Mutations in a minibinder designed against a Peniophora BRCT domain-containing protein

The target was a BRCT domain-containing protein from an unclassified Peniophora, possibly a single domain of it.

Target sequence: MGRGTISVRSQAGSMPKTYAATSKHGAKAEGKSKLRDQLEAAGGTVTRTIRDGFVVEMSRVQRSVFMRDHPDTHLADLAVEGV

Starting binder sequence: SEEEEEEEEEWGEGGYWVAVVFIARKGRPFIVYIEFPPEFSDKSEDEIRDEALSILDDEDYTIIAMYIGRAKNAKDLKKIKKKAKKYFKKLAAQ

The predicted pose of the binder on its target:
């Protein structure tokens, strides 16, 4: 009985979303390590290192709270689609 | 009271920047959609392009093409995505 498979994907897409978290301080080793710790403490999952920060998975709420609490860090929404 | 709303620039409601980027990753094609937060709204298109390149400056990515636009709402965003995909499809046919 495959009831759950019929409608499950409709809930506003992915609750965790992918963001590029960057800051002016994230280009330096010390700032980058601190930024990773902050993102993880906020519940984010860091998936990649990029030049000025990280790619991170967070919910929309986590992102909003993070940017409010860390005004010098920017979280751009990233979505990747295969061709 | 909304008297601070006097800036005829993109501030109040000019929307936000969107970069749609066609890439190859390990030889496979992908489209990346980057929606920039509001504090980027007063940056130029060239500055947004540089930021997108910085985000995608990574070991496995080759950037093939980029389409940049501004979206005020979900309808605008859909139009930008559609235009970008159409453009990339033409490029990929070459």
């Amino acid at each position: 009985m495959g009831r759950g498979t019929i409608s499950v994907r409709s809930q506003a897409g992915s609750m965790p979303k992918t963001y590029a978290a960057t800051s002016k301080h994230g280009a330096k080793a010390e700032g980058k390590s601190k930024l990773r710790d902050q993102l993880e403490a906020a519940g984010g999952t860091v998936t990649r290192t990029i030049r000025d920060g990280f790619v991170v998975e967070m919910s929309r709420v986590q992102r909003s709270v993070f940017m409010r609490d860390h005004p010098d860090t920017h979280l751009a929404d990233l979505a990747v689609e295969g061709v | 009271s909304e008297e601070e709303e006097e800036e005829e620039e993109e501030w109040g409601e000019g929307g936000y920047w969107v970069a749609v980027v066609f890439i190859a990753r390990k030889g496979r094609p992908f489209i990346v959609y980057i929606e920039f937060p509001p504090e980027f709204s007063d940056k130029s298109e060239d500055e947004i392009r540089d930021e997108a390149l910085s985000i995608l400056d990574d070991e496995d990515y080759t950037i093939i093409a980029m389409y940049i636009g501004r979206a005020k709402n979900a309808k605008d965003l859909k139009k930008i995505k559609k235009k970008a995909k159409k453009y990339f499809k033409k490029l990929a046919a070459q």

All structures and outcomes described here were computed, and none was confirmed by experiment.

(1) The first candidate changed the binder's P to L at position 37 and F to S at position 40. These loop residues had rested against target A76 and H74, respectively. It came out far behind in the prediction, and the starting design remained the running best. L37 reached target M67 and H74, but S40 made no lasting contact. Serine was probably too small to cover the histidine ring, and losing proline may have loosened the loop.

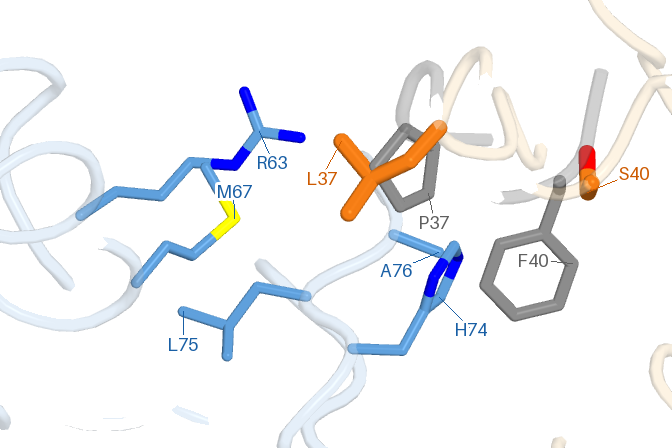
P to L at position 37 and F to S at position 40 near target M67, H74 and A76, with old side chains gray, new ones orange and target residues blue. Dashes in these pictures mark polar contacts in a single prediction; the text follows the consensus of the predictions, so the two can differ.

(2) The binder's second strand received F to Y at position 30 and E to I at position 35. F30 had lain against target V80 and G82, while E35 had formed a backbone hydrogen bond with target D77, close to its like charge. The modelled interface improved, and this candidate became the running best. Y30 kept the same neighbours, and I35 preserved the backbone bond while resting against D77. Relief of charge repulsion by a strand-favoring residue was a plausible reason, although neither mutation was tested alone.

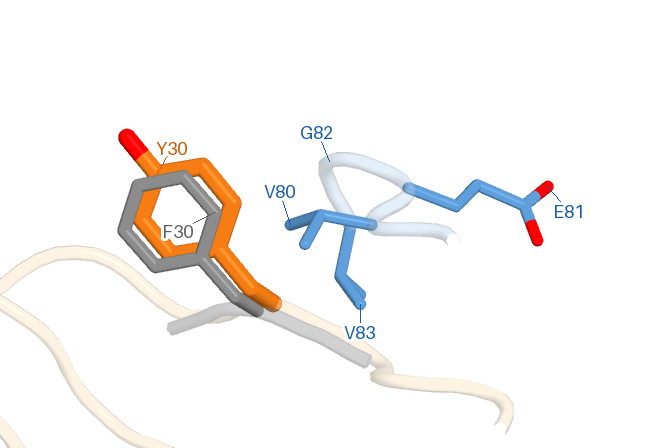
F to Y at position 30, beside target V80, E81, G82 and V83.

(3) Next came I to T at position 34 and D to F at position 58. Binder I34 had contacted target L78, and D58 had formed a salt bridge with target R48. The pair was predicted to be harmful. T34 only grazed the target strand, and F58 found no stable partner. Giving up both a hydrophobic contact and a charge pair probably outweighed a new salt bridge between binder D50 and target R51.

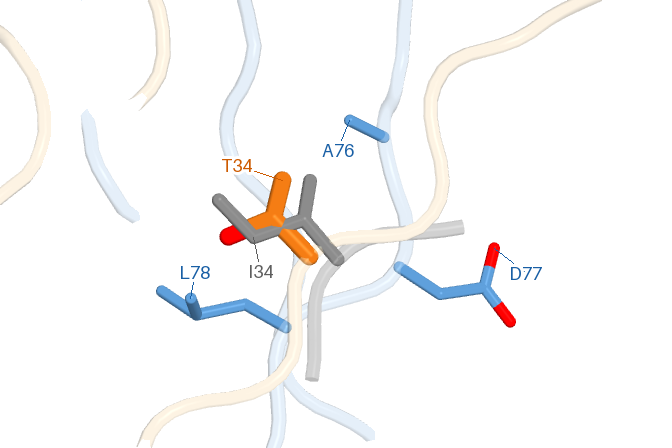
I to T at position 34, beside target A76, D77 and L78.

(4) This candidate combined F to R at position 22 with S to E at position 54. Binder F22 had only brushed target V83, whereas S54, in the first helix, had hydrogen-bonded to target R51. The modelled interface deteriorated sharply. R22 remained peripheral, and E54 lay against target R51 and D52 without the hydrogen bond. Its longer side chain may have fitted poorly, with repulsion from D52 adding to the cost.

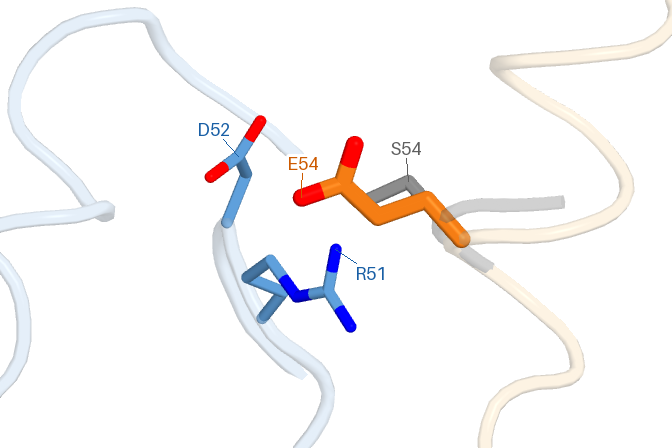
S to E at position 54, beside target R51 and D52.

(5) The binder's first helix took E to L at position 51 and S to K at position 54. E51 had made marginal contact with target T22, and S54 had bonded to target R51. The candidate was predicted to bind much more weakly. L51 had no consistent partner, and K54 merely skimmed target D52. Since neither charge had fared well at position 54, the small hydroxyl side chain itself may have mattered.

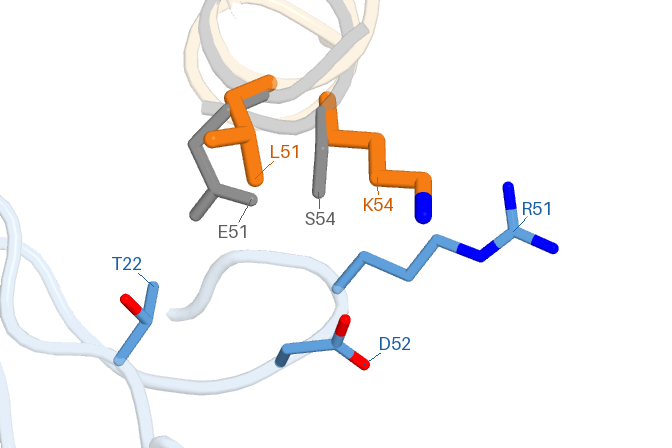
E to L at position 51 and S to K at position 54, near target T22, R51 and D52.

(6) The mutations here were P to L at position 29 and Y to F at position 30. Binder P29 had rested on and backbone-bonded to target V83, and Y30 had covered target V80 and G82. Together they were expected to hurt. F30 retained those contacts, but L29 lost its hold on V83, as did binder I31. Proline may have set the shape of this end of the strand, though the missing tyrosine hydroxyl could also have contributed.

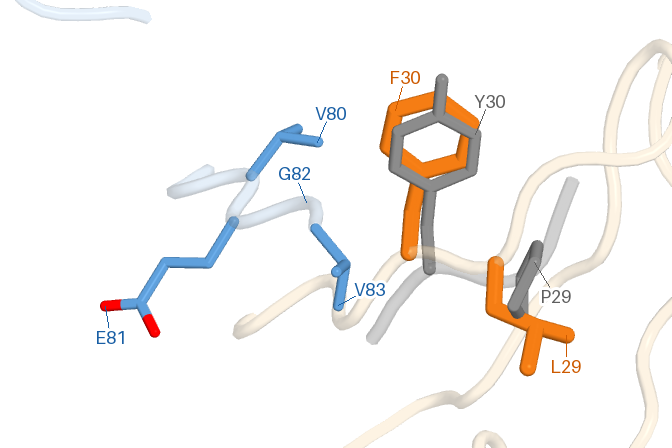
P to L at position 29 and Y to F at position 30, along target V80 to V83.

(7) This candidate carried V to Y at position 32 and Y to K at position 33. Binder V32 had touched target V80. Y33 had lain across target A79 and E81, bonding to the backbone of the former and hydrogen-bonding to the latter. The result fell behind in the prediction. Y32 reached target L78 and K33 formed a salt bridge with E81, but binder P29 and Y30 lost contacts. The bulky Y32 or the loss of the ring at position 33 may have unsettled the strand's end.

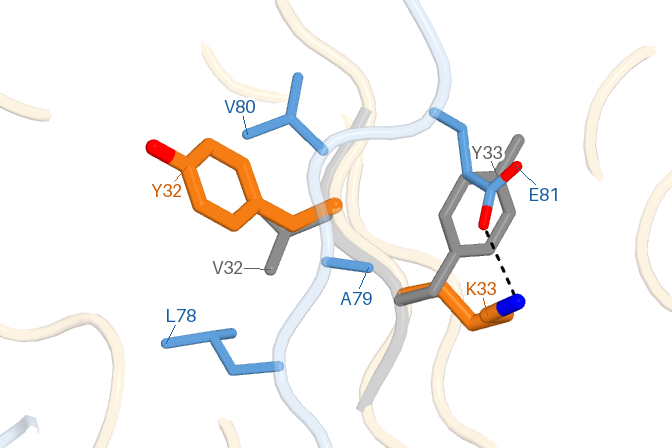
V to Y at position 32 and Y to K at position 33, along target L78 to E81.

(8) The same sites received V to E at position 32 and Y to F at position 33, replacing the binder residues that met target V80, A79 and E81. This was predicted to be very harmful. The binder could not be placed reliably, so no new contacts could be read. On chemical grounds, glutamate would suit a valine neighbour poorly, and phenylalanine would lack the hydroxyl to bond with E81.

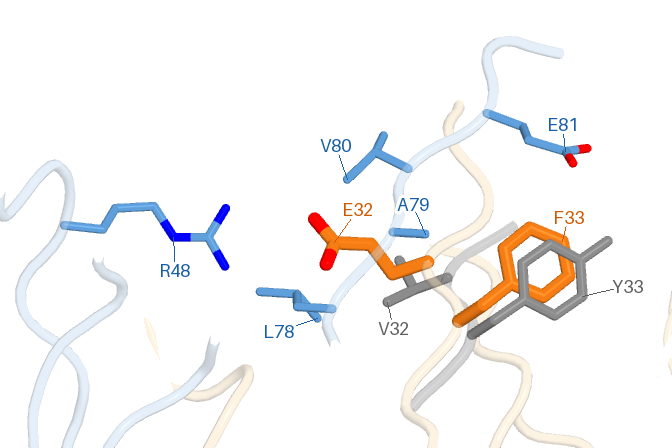
V to E at position 32 and Y to F at position 33, near target R48 and L78 to E81.

(9) Another pairing was I to V at position 55 with K to F at position 85. Binder I55 had nestled against target A20 and L78, and K85, in the second helix, had formed a salt bridge with target E81. Weaker binding was predicted. V55 kept both neighbours, while F85 had no persistent contact. The lost charge pair was the visible cost, though the smaller valine may also have filled its site less well.

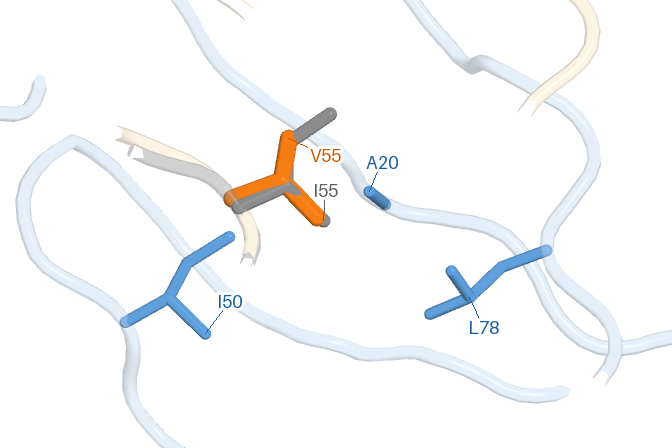
I to V at position 55, beside target A20, I50 and L78.

(10) The binder was given E to D at position 9 and I to T at position 31. E9 had lightly touched target R60, while I31 had backbone-bonded to target E81 and leaned on V83. The modelled interface deteriorated greatly. D9 lost touch with the target, T31 kept only the backbone bond, and the salt bridge from binder K85 disappeared. Threonine probably offered too little nonpolar surface for V83.

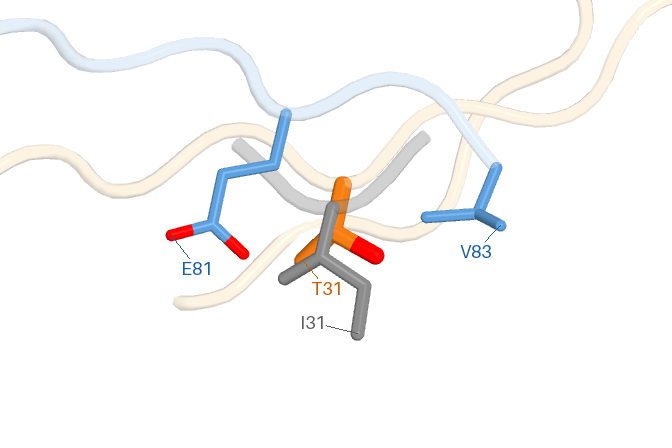
I to T at position 31, beside target E81 and V83.

(11) This candidate introduced V to I at position 32 and P to N at position 37. Binder V32 had contacted target V80, and P37 had sat against target L75 and A76. It finished far behind in the prediction, with a binding arrangement too uncertain to interpret. As with leucine earlier, replacing proline may have freed a loop that needed rigidity, although crowding by I32 could not be excluded.

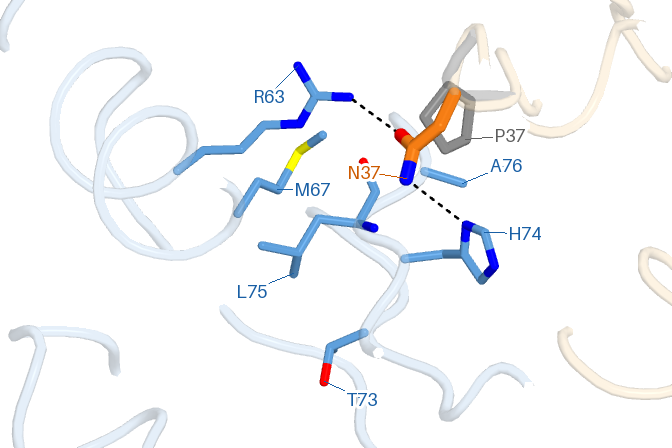
P to N at position 37, near target M67, H74, L75 and A76.

(12) The next mutations were S to V at position 54 and D to W at position 57. Binder S54 had hydrogen-bonded to target R51, which D57 had only just reached. They were expected to hurt. Both new side chains lay against R51, V54 also met target D52, and the binder shifted position. Nonpolar contact apparently made a poor substitute for hydrogen bonding at this charged loop.

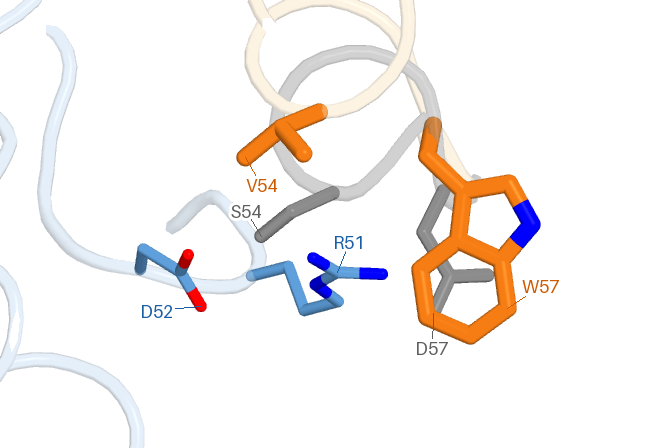
S to V at position 54 and D to W at position 57, beside target R51 and D52.

(13) This candidate paired R to K at position 25 with I to L at position 55. Binder R25 had been near the like charge of target R48, and I55 had touched target A20 and L78. It was predicted to bind more weakly. K25 had no regular contact, and L55 kept A20 but lost L78. Together with the valine result, this suggested that the site suited both the size and the branching of isoleucine.

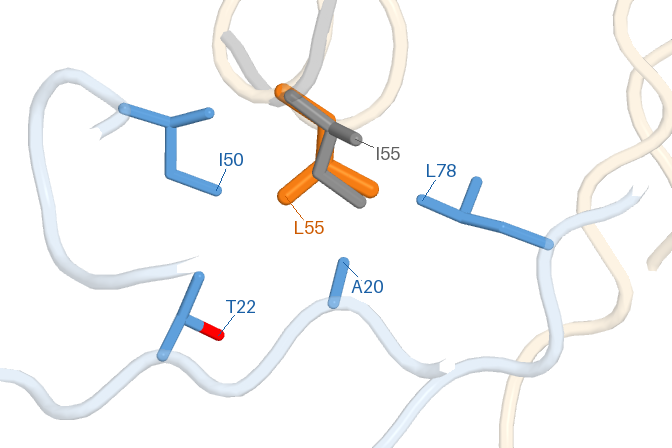
I to L at position 55, near target A20, T22, I50 and L78.

(14) The binder's second strand took Y to V at position 33 and I to G at position 35. Besides their backbone bonds, Y33 had engaged target A79 and E81, and I35 had rested on target D77. The change was predicted to be severely harmful. Those backbone bonds survived, but the side-chain contacts vanished and binder P29 lost its bond to target V83. Backbone pairing alone seemed insufficient, and flexible glycine may have destabilized the strand.

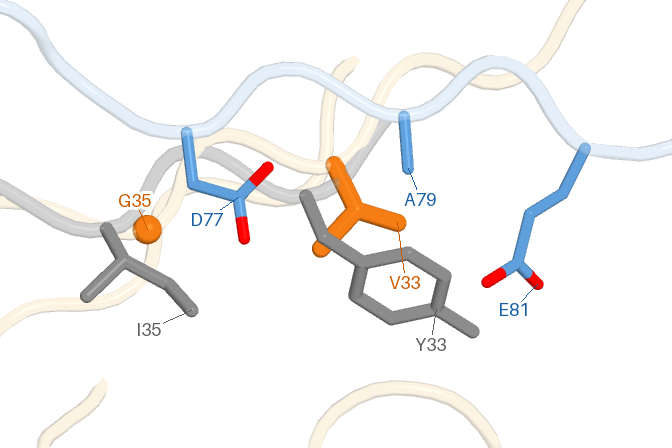
Y to V at position 33 and I to G at position 35, beside target D77, A79 and E81.

(15) Here P to L at position 37 was combined with D to E at position 58. Binder P37 had contacted target L75 and A76, and D58 had paired with target R48. The candidate came out far behind in the prediction. L37 again turned to target M67 and H74, while E58 touched target I50 and formed no salt bridge. Both residues probably depended on exact geometry, so that preserving hydrophobicity or charge was not enough.

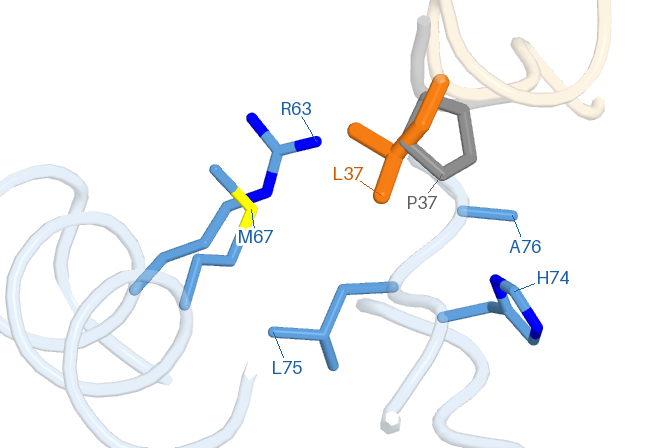
P to L at position 37, near target M67, H74, L75 and A76.

(16) This candidate bore R to E at position 25 and I to M at position 34. Binder R25 had been close to target R48, and I34 had lain against target L78. The modelled interface deteriorated. E25 hardly reached R48, so reversing the charge yielded no salt bridge. M34 still met L78, but binder P37 lost target L75. The contacts explained little, though flexible methionine may have supported the strand less well.

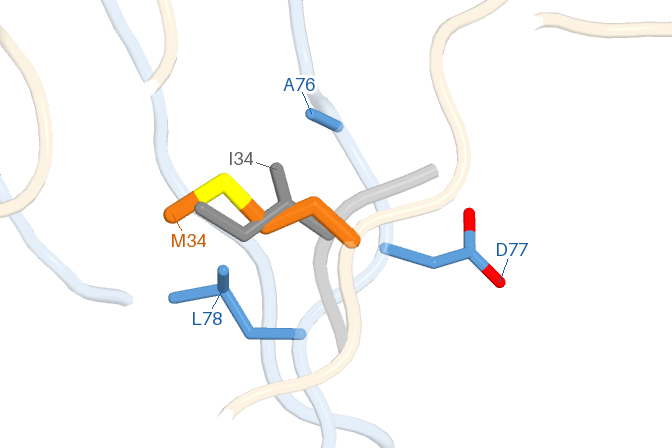
I to M at position 34, beside target A76, D77 and L78.

(17) The loop after the binder's second strand received E to Q at position 39 and F to M at position 40. Both old residues had touched target H74, and E39 had also hydrogen-bonded to it. This candidate was predicted to bind more tightly and became the running best. Q39 made only glancing contact, while M40 stayed on H74. Binder F36, P37 and E51 gained contacts with target A76, H74 and T22, respectively. The loop may have settled closer, since methionine, unlike serine, offered pliable hydrophobic cover, but neither mutation could be credited alone.

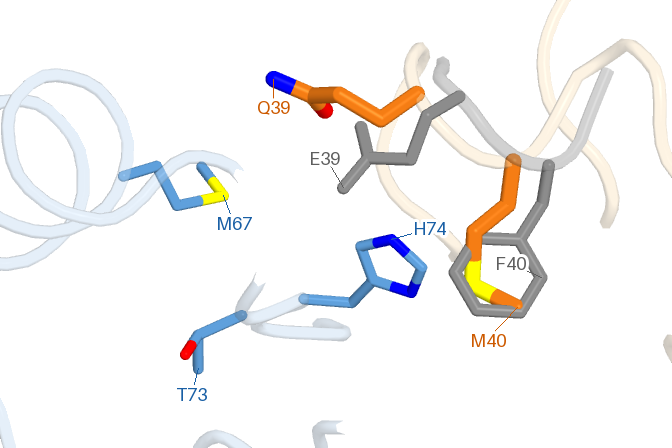
E to Q at position 39 and F to M at position 40, near target M67, T73 and H74.

(18) The next pair was E to P at position 8 and I to T at position 31. Binder E8 had made no sustained contact, whereas I31 had backbone-bonded to target E81 and touched V83. The mutations were expected to hurt. P8 likewise stayed clear of the target, and T31 again lost V83, which pointed to that hydrophobic contact as the likely cost.

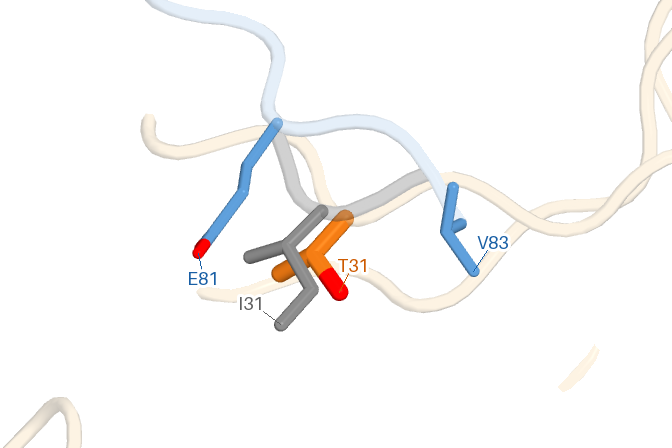
I to T at position 31, beside target E81 and V83.

(19) This candidate joined I to T at position 31 with E to P at position 59. Binder I31 had engaged target E81 and V83, while E59 had no stable partner in the running best. It came out behind in the prediction. P59 gained nothing, T31 kept only its backbone bond, and binder P29 and K85 lost their bonds to V83 and E81. Threonine had now fared poorly with three different partners, strengthening the inference that this site needed a hydrophobic side chain.

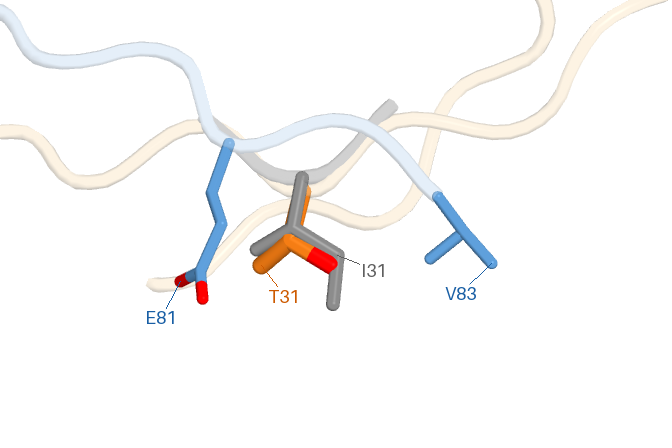
I to T at position 31, shown with target E81 and V83.

The best design overall was candidate 17, which carried F to Y at position 30, E to I at position 35, E to Q at position 39 and F to M at position 40. It came out far ahead of the starting design in the prediction, and its interface was modelled with confidence.

Final binder sequence: SEEEEEEEEEWGEGGYWVAVVFIARKGRPYIVYIIFPPQMSDKSEDEIRDEALSILDDEDYTIIAMYIGRAKNAKDLKKIKKKAKKYFKKLAAQ

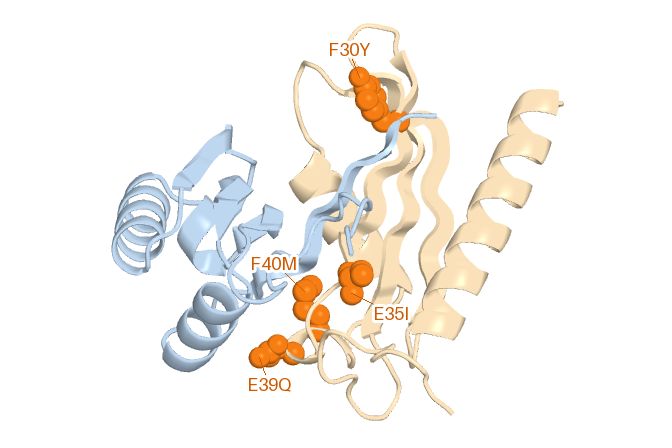
The final complex, with the target pale blue, the binder pale orange and the side chains that differ from the start shown as orange spheres.

Against this target, the predictions favored a binder strand running along target D77 to V83, with backbone bonds from positions 29, 31, 33 and 35. The preferred side chains were proline at 29, an aromatic ring at 30, isoleucine at 31 and 34, and compact valine at 32, together covering target V83, V80 and L78. Tyrosine at 33 supplied both a ring and a hydrogen bond to target E81, and uncharged isoleucine suited position 35 opposite target D77. In the following loop, the predictions favored proline at 37 and methionine at 40 against target H74, with glutamine at 39.

Elsewhere, they favored isoleucine at 55 against target A20 and a small hydrogen-bonding serine at 54 beside target R51 and D52. Complementary charges ringed the final interface, with binder E9, D57, D58 and K85 paired to target R60, R51, R48 and E81, respectively. The predictions argued against replacing those prolines, putting polar residues or glycine on the strand's hydrophobic sites, enlarging position 54, or trading salt bridges for aromatic rings. Because every candidate carried two mutations, these preferences for individual positions remained inferences.